Mutating a minibinder against a dynein heavy chain domain

The target is the dynein heavy chain hydrolytic ATP-binding dynein motor region domain-containing protein from Euteleostomi.

Target sequence: MRCTVRKEIQEAVAAYEDKPRDQWLFDYPAQVGLTGCQVWWATDVGIAFERVEQGFETALKDYNRKQITQLNSLIHMLLGDLTPRDRQKIMTVCTIDVHARDVVAGLISQKVTTGQAFAWLSQLRHRWDDKSRHCYINICDAQFQFSYEYLGNTNRLVITPLTDRYTHTVHGLHTFLKIWHW

Starting binder sequence: SDDDEERAIKAIQAAVLLDLLNDYLEENGDDGDDEIKDFADAIENADDIDELEEVMDEILEAMRKAMS

Predicted structure:
């Protein structure tokens, strides 16, 4: 099952830009789609920071507007005819996307202009690596490989000595913001 | 316990849905402060997942009404 989840994450990440979001979200199991959303969130914020550095000073605000539009699209899906399983998937995506929007809004409010700021580095940031064909998760200067265990939302990313250290260090800052990933 | 965790996740989902309703009402200049407070109290006072899901259904219906 791990090879199937890994292959589907690769496919979902690759297809993200080529499909309407309302089609893309329903083409994959919830865990795969959620991971794909998290990979592209980190990627798009990184691109926005690069554009700010190139002189596009509104790049982060422009991305935040796109996030708001995507959230409105999710609301319209929730108001439509969804099976209970699909409703749960879309609510899980909404939960993640509201957090993602609020993090970016916070970066804008704090006038963060670089991806090296603690406000950004302290976020769990998913990255798909084309060379190794693995998903990695970065927080500050730590990196973890995604486990690919099909468990829905899983705690397997967090139980290492390094994870315990960083969780303890930022616990009061991030506990409330990290809970809903489970 | 697993039930406590599942209830906490559902409460977070209900709160997220309420935040989305509040954002919509504020963007459109609607005075929804009393309704938002009533939903927040309902989420806080819910005893189990079934009550939270009922509150979420009510928030969705309020959202549907506001957007129609």
């Amino acid at each position: 099952m791990r090879c199937t989840v890994r292959k589907e994450i690769q496919e979902a990440v690759a297809a993200y830009e080529d499909k309407p979001r309302d089609q893309w979200l329903f083409d994959y199991p919830a865990q795969v789609g959620l991971t794909g959303c998290q990979v592209w969130w980190a990627t798009d914020v990184g691109i926005a920071f690069e554009r700010v550095e190139q002189g596009f000073e509104t790049a982060l605000k422009d991305y935040n507007r796109k996030q708001i539009t995507q959230l409105n699209s999710l609301i319209h899906m929730l108001l439509g005819d969804l099976t209970p399983r699909d409703r749960q998937k879309i609510m899980t995506v909404c939960t993640i996307d509201v957090h993602a929007r609020d993090v970016v809004a916070g970066l804008i409010s704090q006038k963060v202009t670089t991806g090296q700021a603690f406000a950004w580095l302290s976020q769990l940031r998913h990255r798909w690596d084309d060379k190794s064909r693995h998903c990695y998760i970065n927080i500050c200067d730590a990196q973890f490989q995604f486990s690919y265990e099909y468990l829905g939302n899983t705690n397997r990313l967090v139980i290492t000595p390094l994870t315990d250290r960083y969780t303890h260090t930022v616990h009061g800052l991030h506990t409330f913001l990290k809970i809903w990933h489970w | 316990s697993d039930d406590d965790e599942e209830r906490a996740i559902k409460a977070i989902q209900a709160a997220v849905l309420l935040d989305l309703l509040n954002d919509y009402l504020e963007e459109n200049g609607d005075d929804g402060d009393d309704e938002i407070k009533d939903f927040a109290d309902a989420i806080e006072n819910a005893d189990d997942i079934d009550e939270l899901e009922e509150v979420m259904d009510e928030i969705l219906e309020a959202m549907r009404k506001a957007m129609s």

Every structure and outcome here is a computational prediction, and none comes from an experiment.

Round 1 combines I9T, L17K and D57N. In the starting binder, Ile9 has no steady target contact, Leu17 in helix 1 lies against target Met91, and Asp57 in helix 3 forms a salt bridge with target Arg87. The variant is far less likely to bind, by the model, and cannot be placed with confidence. Putting a charge beside methionine and neutralizing the salt bridge could both hurt, but their effects cannot be separated. The start remains the working design.

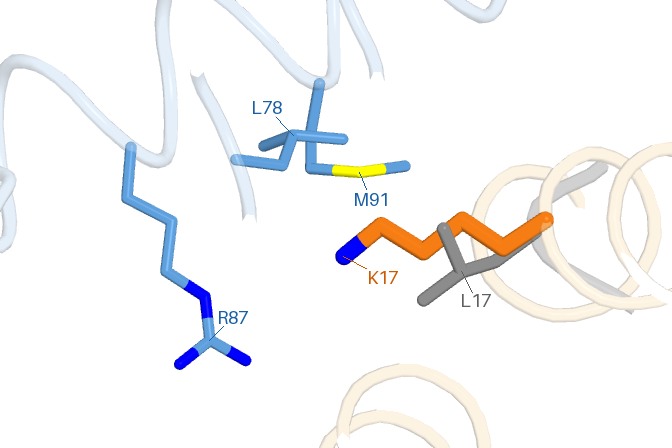
L17K overlaid on the earlier pose near target Leu78, Arg87 and Met91, with the old side chain gray, the new one orange and target residues blue. The close-ups each come from a single predicted structure, whose polar contacts are dashed; only those that persist from model to model count as bonds in the text.

Round 2 tries V16L, enlarging a helix 1 residue that rests on target Thr95 and Val98. It underperforms badly in silico. Leucine keeps Thr95 but loses Val98, while binder Gln13 leaves target Met91 and binder Ile12 picks up target Leu162. The site probably has little room for a longer side chain, even a hydrophobic one.

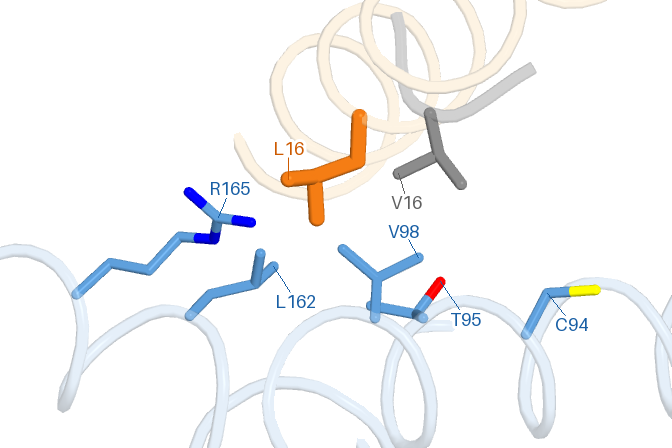
V16L beside target Cys94, Thr95 and Val98.

Round 3 makes Q13F, V16M and L20E along helix 1. Binder Gln13 touches target Met91, Val16 touches target Thr95 and Val98, and Leu20 touches target Ile75 and Val98. The result is far inferior by the score, with no reliable pose. Burying glutamate among hydrophobic residues is a plausible cause, as is crowding at position 16, but no single mutation can be blamed.

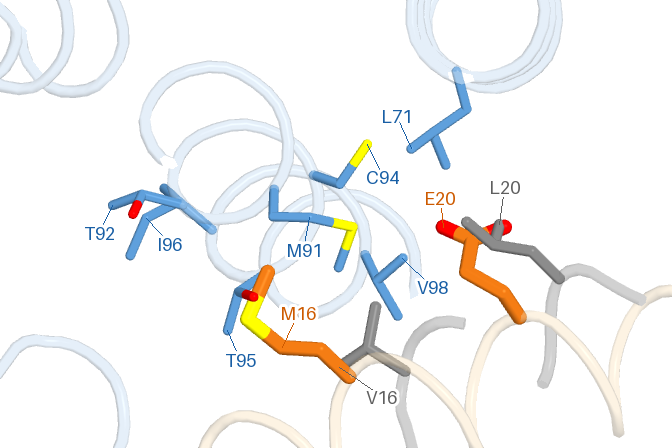
L20E and V16M overlaid on the earlier pose near target Leu71, Thr95 and Val98.

Round 4 introduces Y24K at a helix 1 position with no steady hold on the target. The model makes this variant more likely to bind, and it becomes the working design. Lysine has no steady partner either, but the pose shifts. Binder Met63 reaches target Leu79, and binder Asp19 pairs with target Arg101 while also nearing the like charge of target Asp102. Any benefit seems to be indirect.

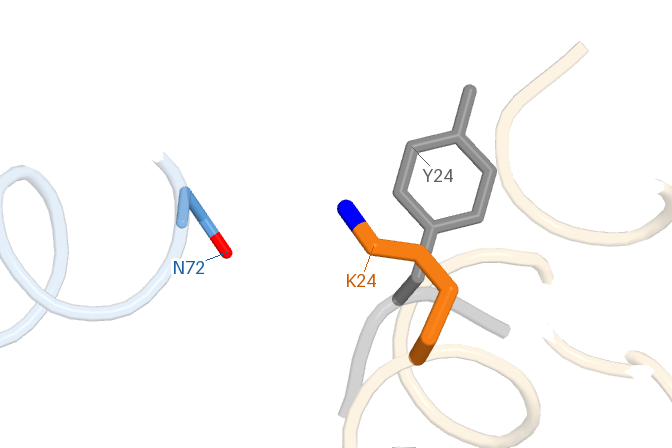
Y24K near target Asn72.

Round 5 tests Q13F alone, replacing the glutamine that lies on target Met91. The variant is expected to be a stronger binder, so Phe13 joins Lys24 in the working design. The ring spreads across target Gln88, Met91 and Thr92. As the pose adjusts, binder Met56 meets target Arg87, and Asp19 leaves its charged neighbors. Broader coverage of the target helix likely explains the gain. Notice that this same mutation was part of the poor combination in round 3.

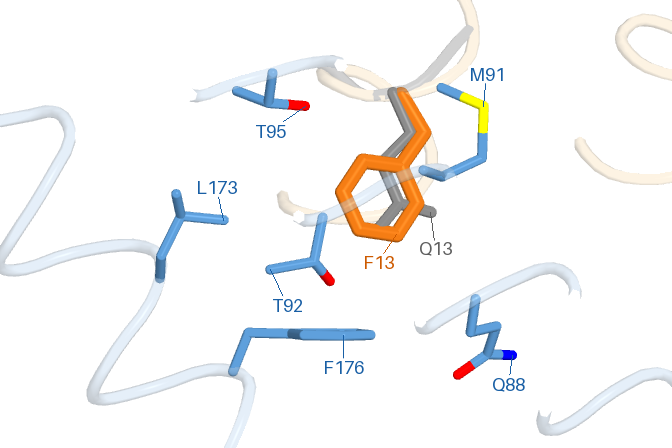
Q13F with target Gln88, Met91 and Thr92.

Round 6 brings V16A, shortening the binder valine that now sits against target Met91, Cys94 and Thr95. By the score, it is markedly inferior. Alanine reaches only Thr95, and in the shifted pose binder Phe13 gains that threonine while Met56 loses target Arg87. Together with V16L, this suggests a site with a narrow size preference, which valine meets.

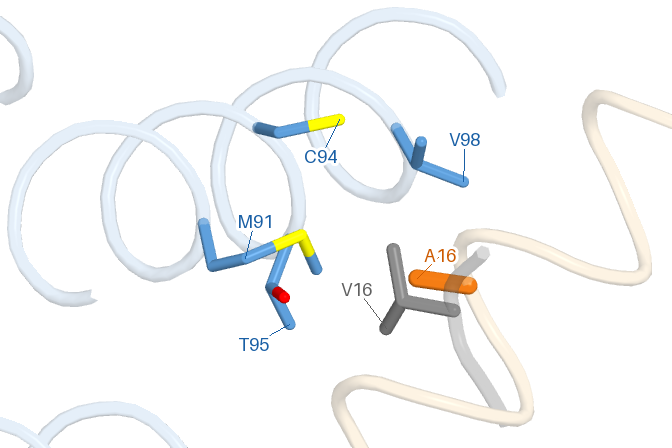
V16A facing target Met91, Cys94, Thr95 and Val98.

Round 7 swaps one ring for another with F13H, where the binder phenylalanine covers target Gln88, Met91 and Thr92. The score is essentially unchanged, and Phe13 stays. Histidine holds only Met91, and the pose moves so that binder Ile9 leaves target Phe176. A flat ring against the methionine may supply most of what this position needs.

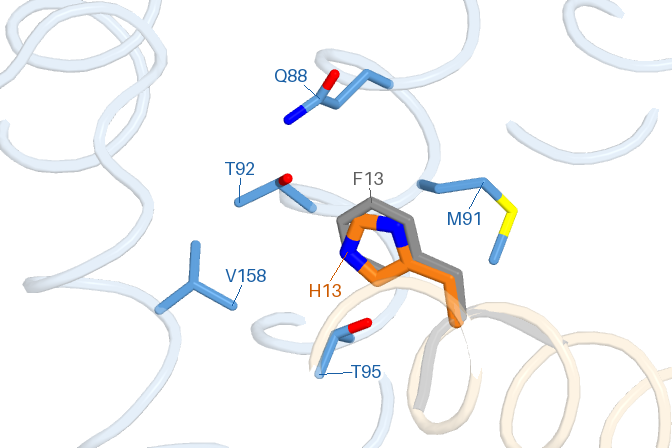
F13H near target Gln88, Met91 and Thr92, with the old binder overlaid on the new pose.

Round 8 makes M56Q in helix 3, where the methionine leans on target Arg87 and Met91. The two designs perform about equally in silico, so the mutation is not kept. Glutamine hydrogen-bonds to Arg87, but the pose shifts, and both the Met91 contact and binder Glu53's salt bridge to Arg87 disappear. The gain and losses may roughly cancel.

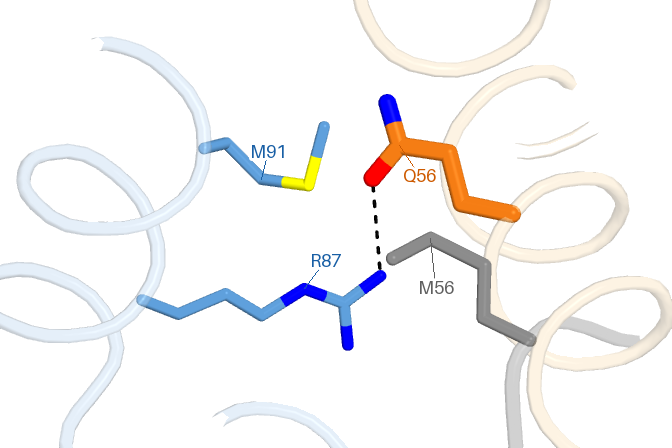
M56Q beside target Arg87 and Met91.

Round 9 tries E5D near the start of helix 1, where the glutamate only grazes target Thr175. The variant is about as likely to bind, by the model, and Glu5 stays. In a shifted pose, aspartate forms a salt bridge with Arg156 in a target loop, and binder Asp19 returns to target Arg101 and Asp102. Exposed ion pairs often add little, perhaps the case here, because water competes for the charges.

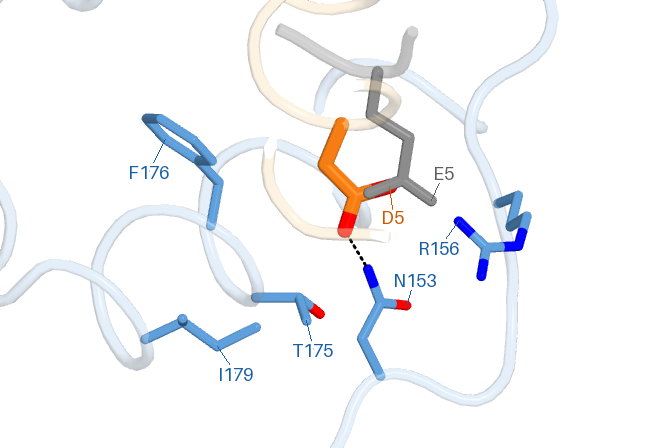
E5D with target Arg156, Thr175 and Phe176.

Round 10 puts F13K in place of the binder ring spanning target Gln88, Met91 and Thr92. A much weaker binder is expected. Lysine hydrogen-bonds to Thr92 but gives up the packing, and helix 1 resettles. Binder Val16 leaves target Met91 and Cys94, joining Ala15 on target Tyr166, while binder Ile9 trades target Phe176 for Asn155. Since histidine was tolerated, the trouble is probably a flexible, charged chain where a ring fits better.

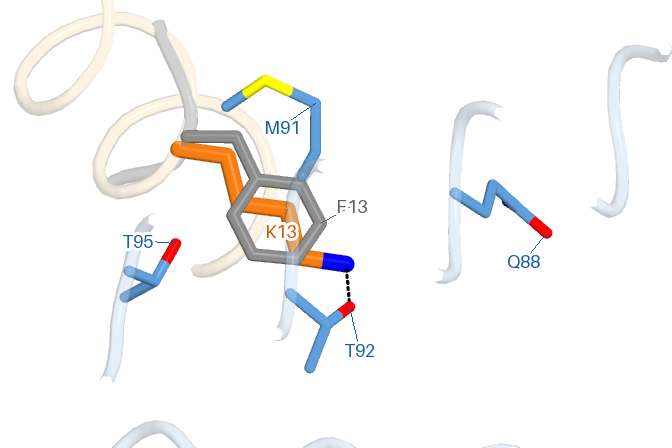
F13K near target Gln88, Met91 and Thr92, with the old binder overlaid on the new pose.

Round 11 tests M63Y, at a helix 3 residue touching target Ile75. It neither outperforms nor underperforms the working design in silico and is set aside. Tyrosine keeps the Ile75 contact, while binder Met67 moves from there to target Leu79. Binder Ile12 also meets target Thr169, and Asp19 nears target Asp102. The position seems able to hold extra bulk without profiting from it.

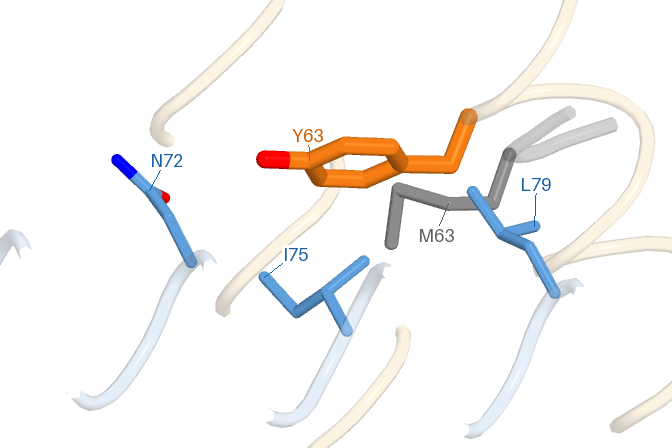
M63Y beside target Asn72, Ile75 and Leu79.

Round 12 applies A8Q to a helix 1 alanine with no steady target partner. The score comes out about level, and Ala8 remains. Glutamine finds no partner either, as fits a position outside the interface.

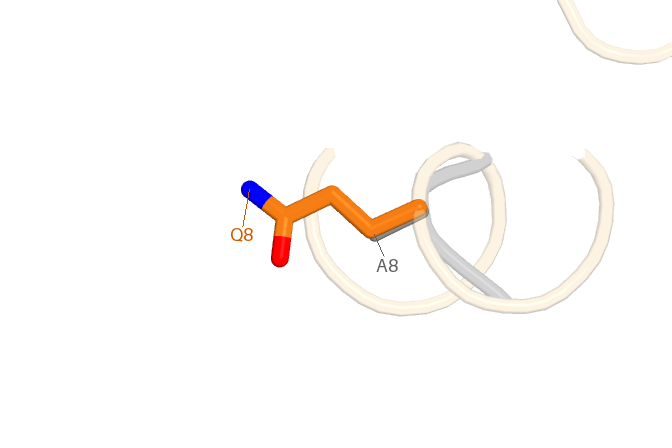
A8Q, with no target residue close enough to be drawn.

Round 13 makes L60W in helix 3, where the leucine nestles against target Leu79. By the model, binding becomes far less likely. No trustworthy pose emerges, so there are no new contacts to inspect. The large indole may simply not fit between the helices.

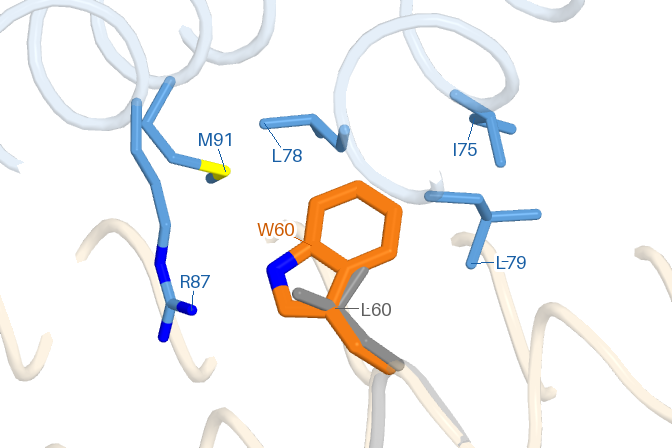
L60W overlaid on the earlier pose near target Ile75, Leu78 and Leu79.

Round 14 tries R64L. This helix 3 arginine both lies against target Leu79 and hydrogen-bonds to its backbone. The mutant underperforms by a wide margin in silico. Leucine preserves the packing but cannot supply that hydrogen bond, and the pose changes. Binder Val16 loses target Met91 and Cys94, Ile9 moves from target Phe176 to Asn155 and Val158, and Ile12 meets target Leu162. The backbone bond probably helps hold the whole binder in register.

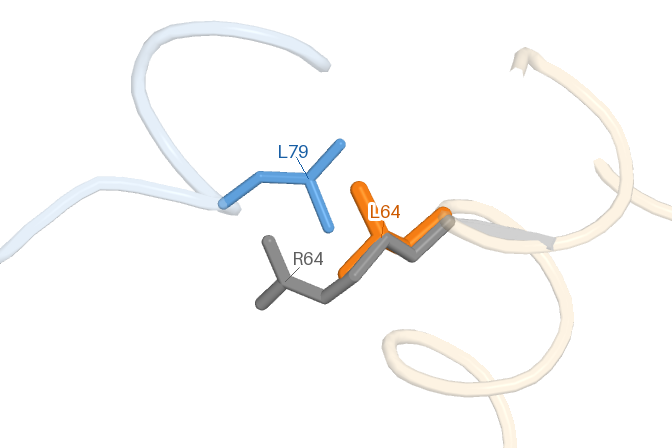
R64L at target Leu79, with the old binder overlaid on the new pose.

Round 15 combines I9Q, D19K and M63I. Beforehand, binder Ile9 rests on target Phe176, Asp19 has no steady contact, and Met63 touches target Ile75. The combination is superior by the score, and all three mutations enter the working design. Gln9 hydrogen-bonds to target Gln88, while Ile63 only brushes Ile75. Lys19 lies along target Val98 and Trp180 and forms a salt bridge with target Asp102, though it also approaches the positive Arg101. The shifted pose pairs binder Glu5 with target Arg156 and lets binder Lys24 hydrogen-bond to target Asn72. Lysine's mix of hydrocarbon and charge looks well suited to its site, but the credit belongs to the set.

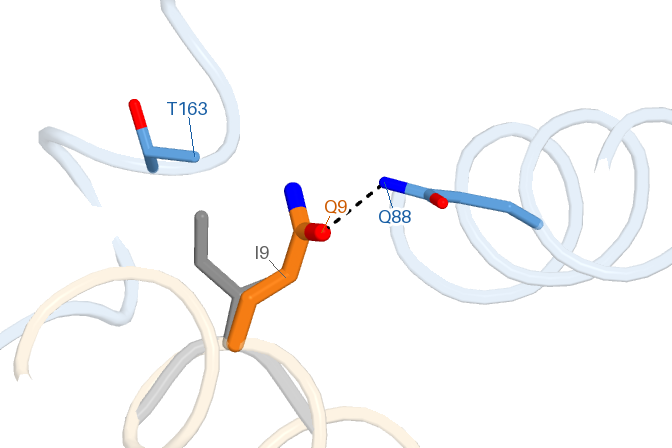
I9Q near target Gln88 and Thr163, with the old binder overlaid on the new pose.

Round 16 groups K10Q, D33T and E51Q. Binder Lys10 scarcely reaches target Gln88, while Asp33 in helix 2 and Glu51 in helix 3 have no steady target contacts. Predicted binding is much the same, and none is adopted. Gln10 hydrogen-bonds to Gln88, the other two stay clear of the target, and binder Glu53 loses its salt bridge to target Arg87. This looks like an even exchange of polar contacts.

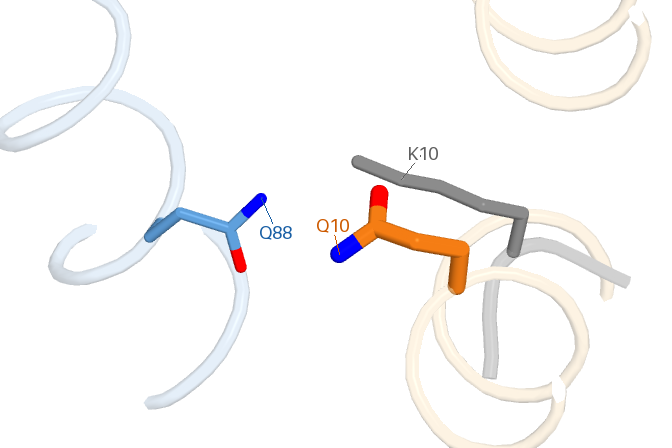
K10Q beside target Gln88.

Round 17 makes E5N, M56L and L60I. Binder Glu5 pairs with target Arg156, Met56 lies on target Met91, and Leu60 on target Leu79. The variant is expected to be a far weaker binder. Asn5 has no steady contact, Leu56 merely skims target Arg87, and Ile60 hardly reaches Leu79 or Arg87. A lost salt bridge and looser helix 3 packing could each contribute, so the individual costs remain unknown.

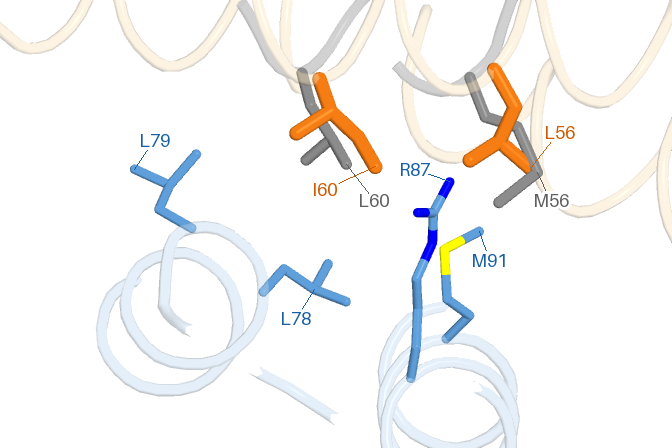
L60I and M56L near target Leu79, Arg87 and Met91.

The best design overall comes from round 15 and carries I9Q, F13 from Q13F, D19K, Y24K and M63I. It far outperforms the start in silico, and its interface is predicted with confidence.

Final binder sequence: SDDDEERAQKAIFAAVLLKLLNDKLEENGDDGDDEIKDFADAIENADDIDELEEVMDEILEAIRKAMS

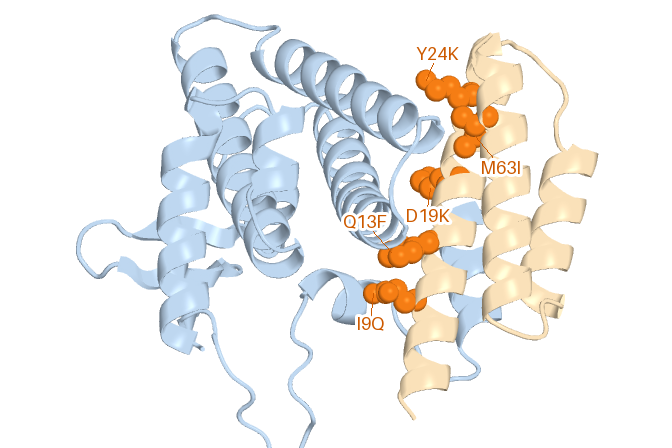
The final complex, with the target pale blue, the binder pale orange and side chains that differ from the start shown as orange spheres.

The predictions favor a binder whose helix 1 fits closely against target Met91, Cys94, Thr95 and Val98. That means a ring at binder position 13, phenylalanine or histidine, and valine at 16. Binder Leu17 and Leu20 extend this hydrophobic face, and charges there appeared only in combinations that fared poorly. Binder Ala11, Ile12, Ala15 and Ile43 cover the neighboring patch around target Tyr166, Leu173, Phe176 and Leu177, though they were never varied. On helix 3, the model favors Leu60 against target Leu79 and Arg64 bonding to that residue's backbone.

Around this core, the favored design places complementary polar groups. Binder Asp23 faces target Arg101, Glu53 and Asp57 face target Arg87, and Glu5 faces target Arg156. Lysine at binder position 24 helps in the model, as does the set containing Gln9 and Lys19, while positions 8, 56 and 63 tolerate some change. The predictions argue against lysine at 13, a larger or smaller residue at 16, tryptophan at 60 and loss of the hydrogen bond at 64. They also give little reward for a new polar contact that comes at the expense of an existing one.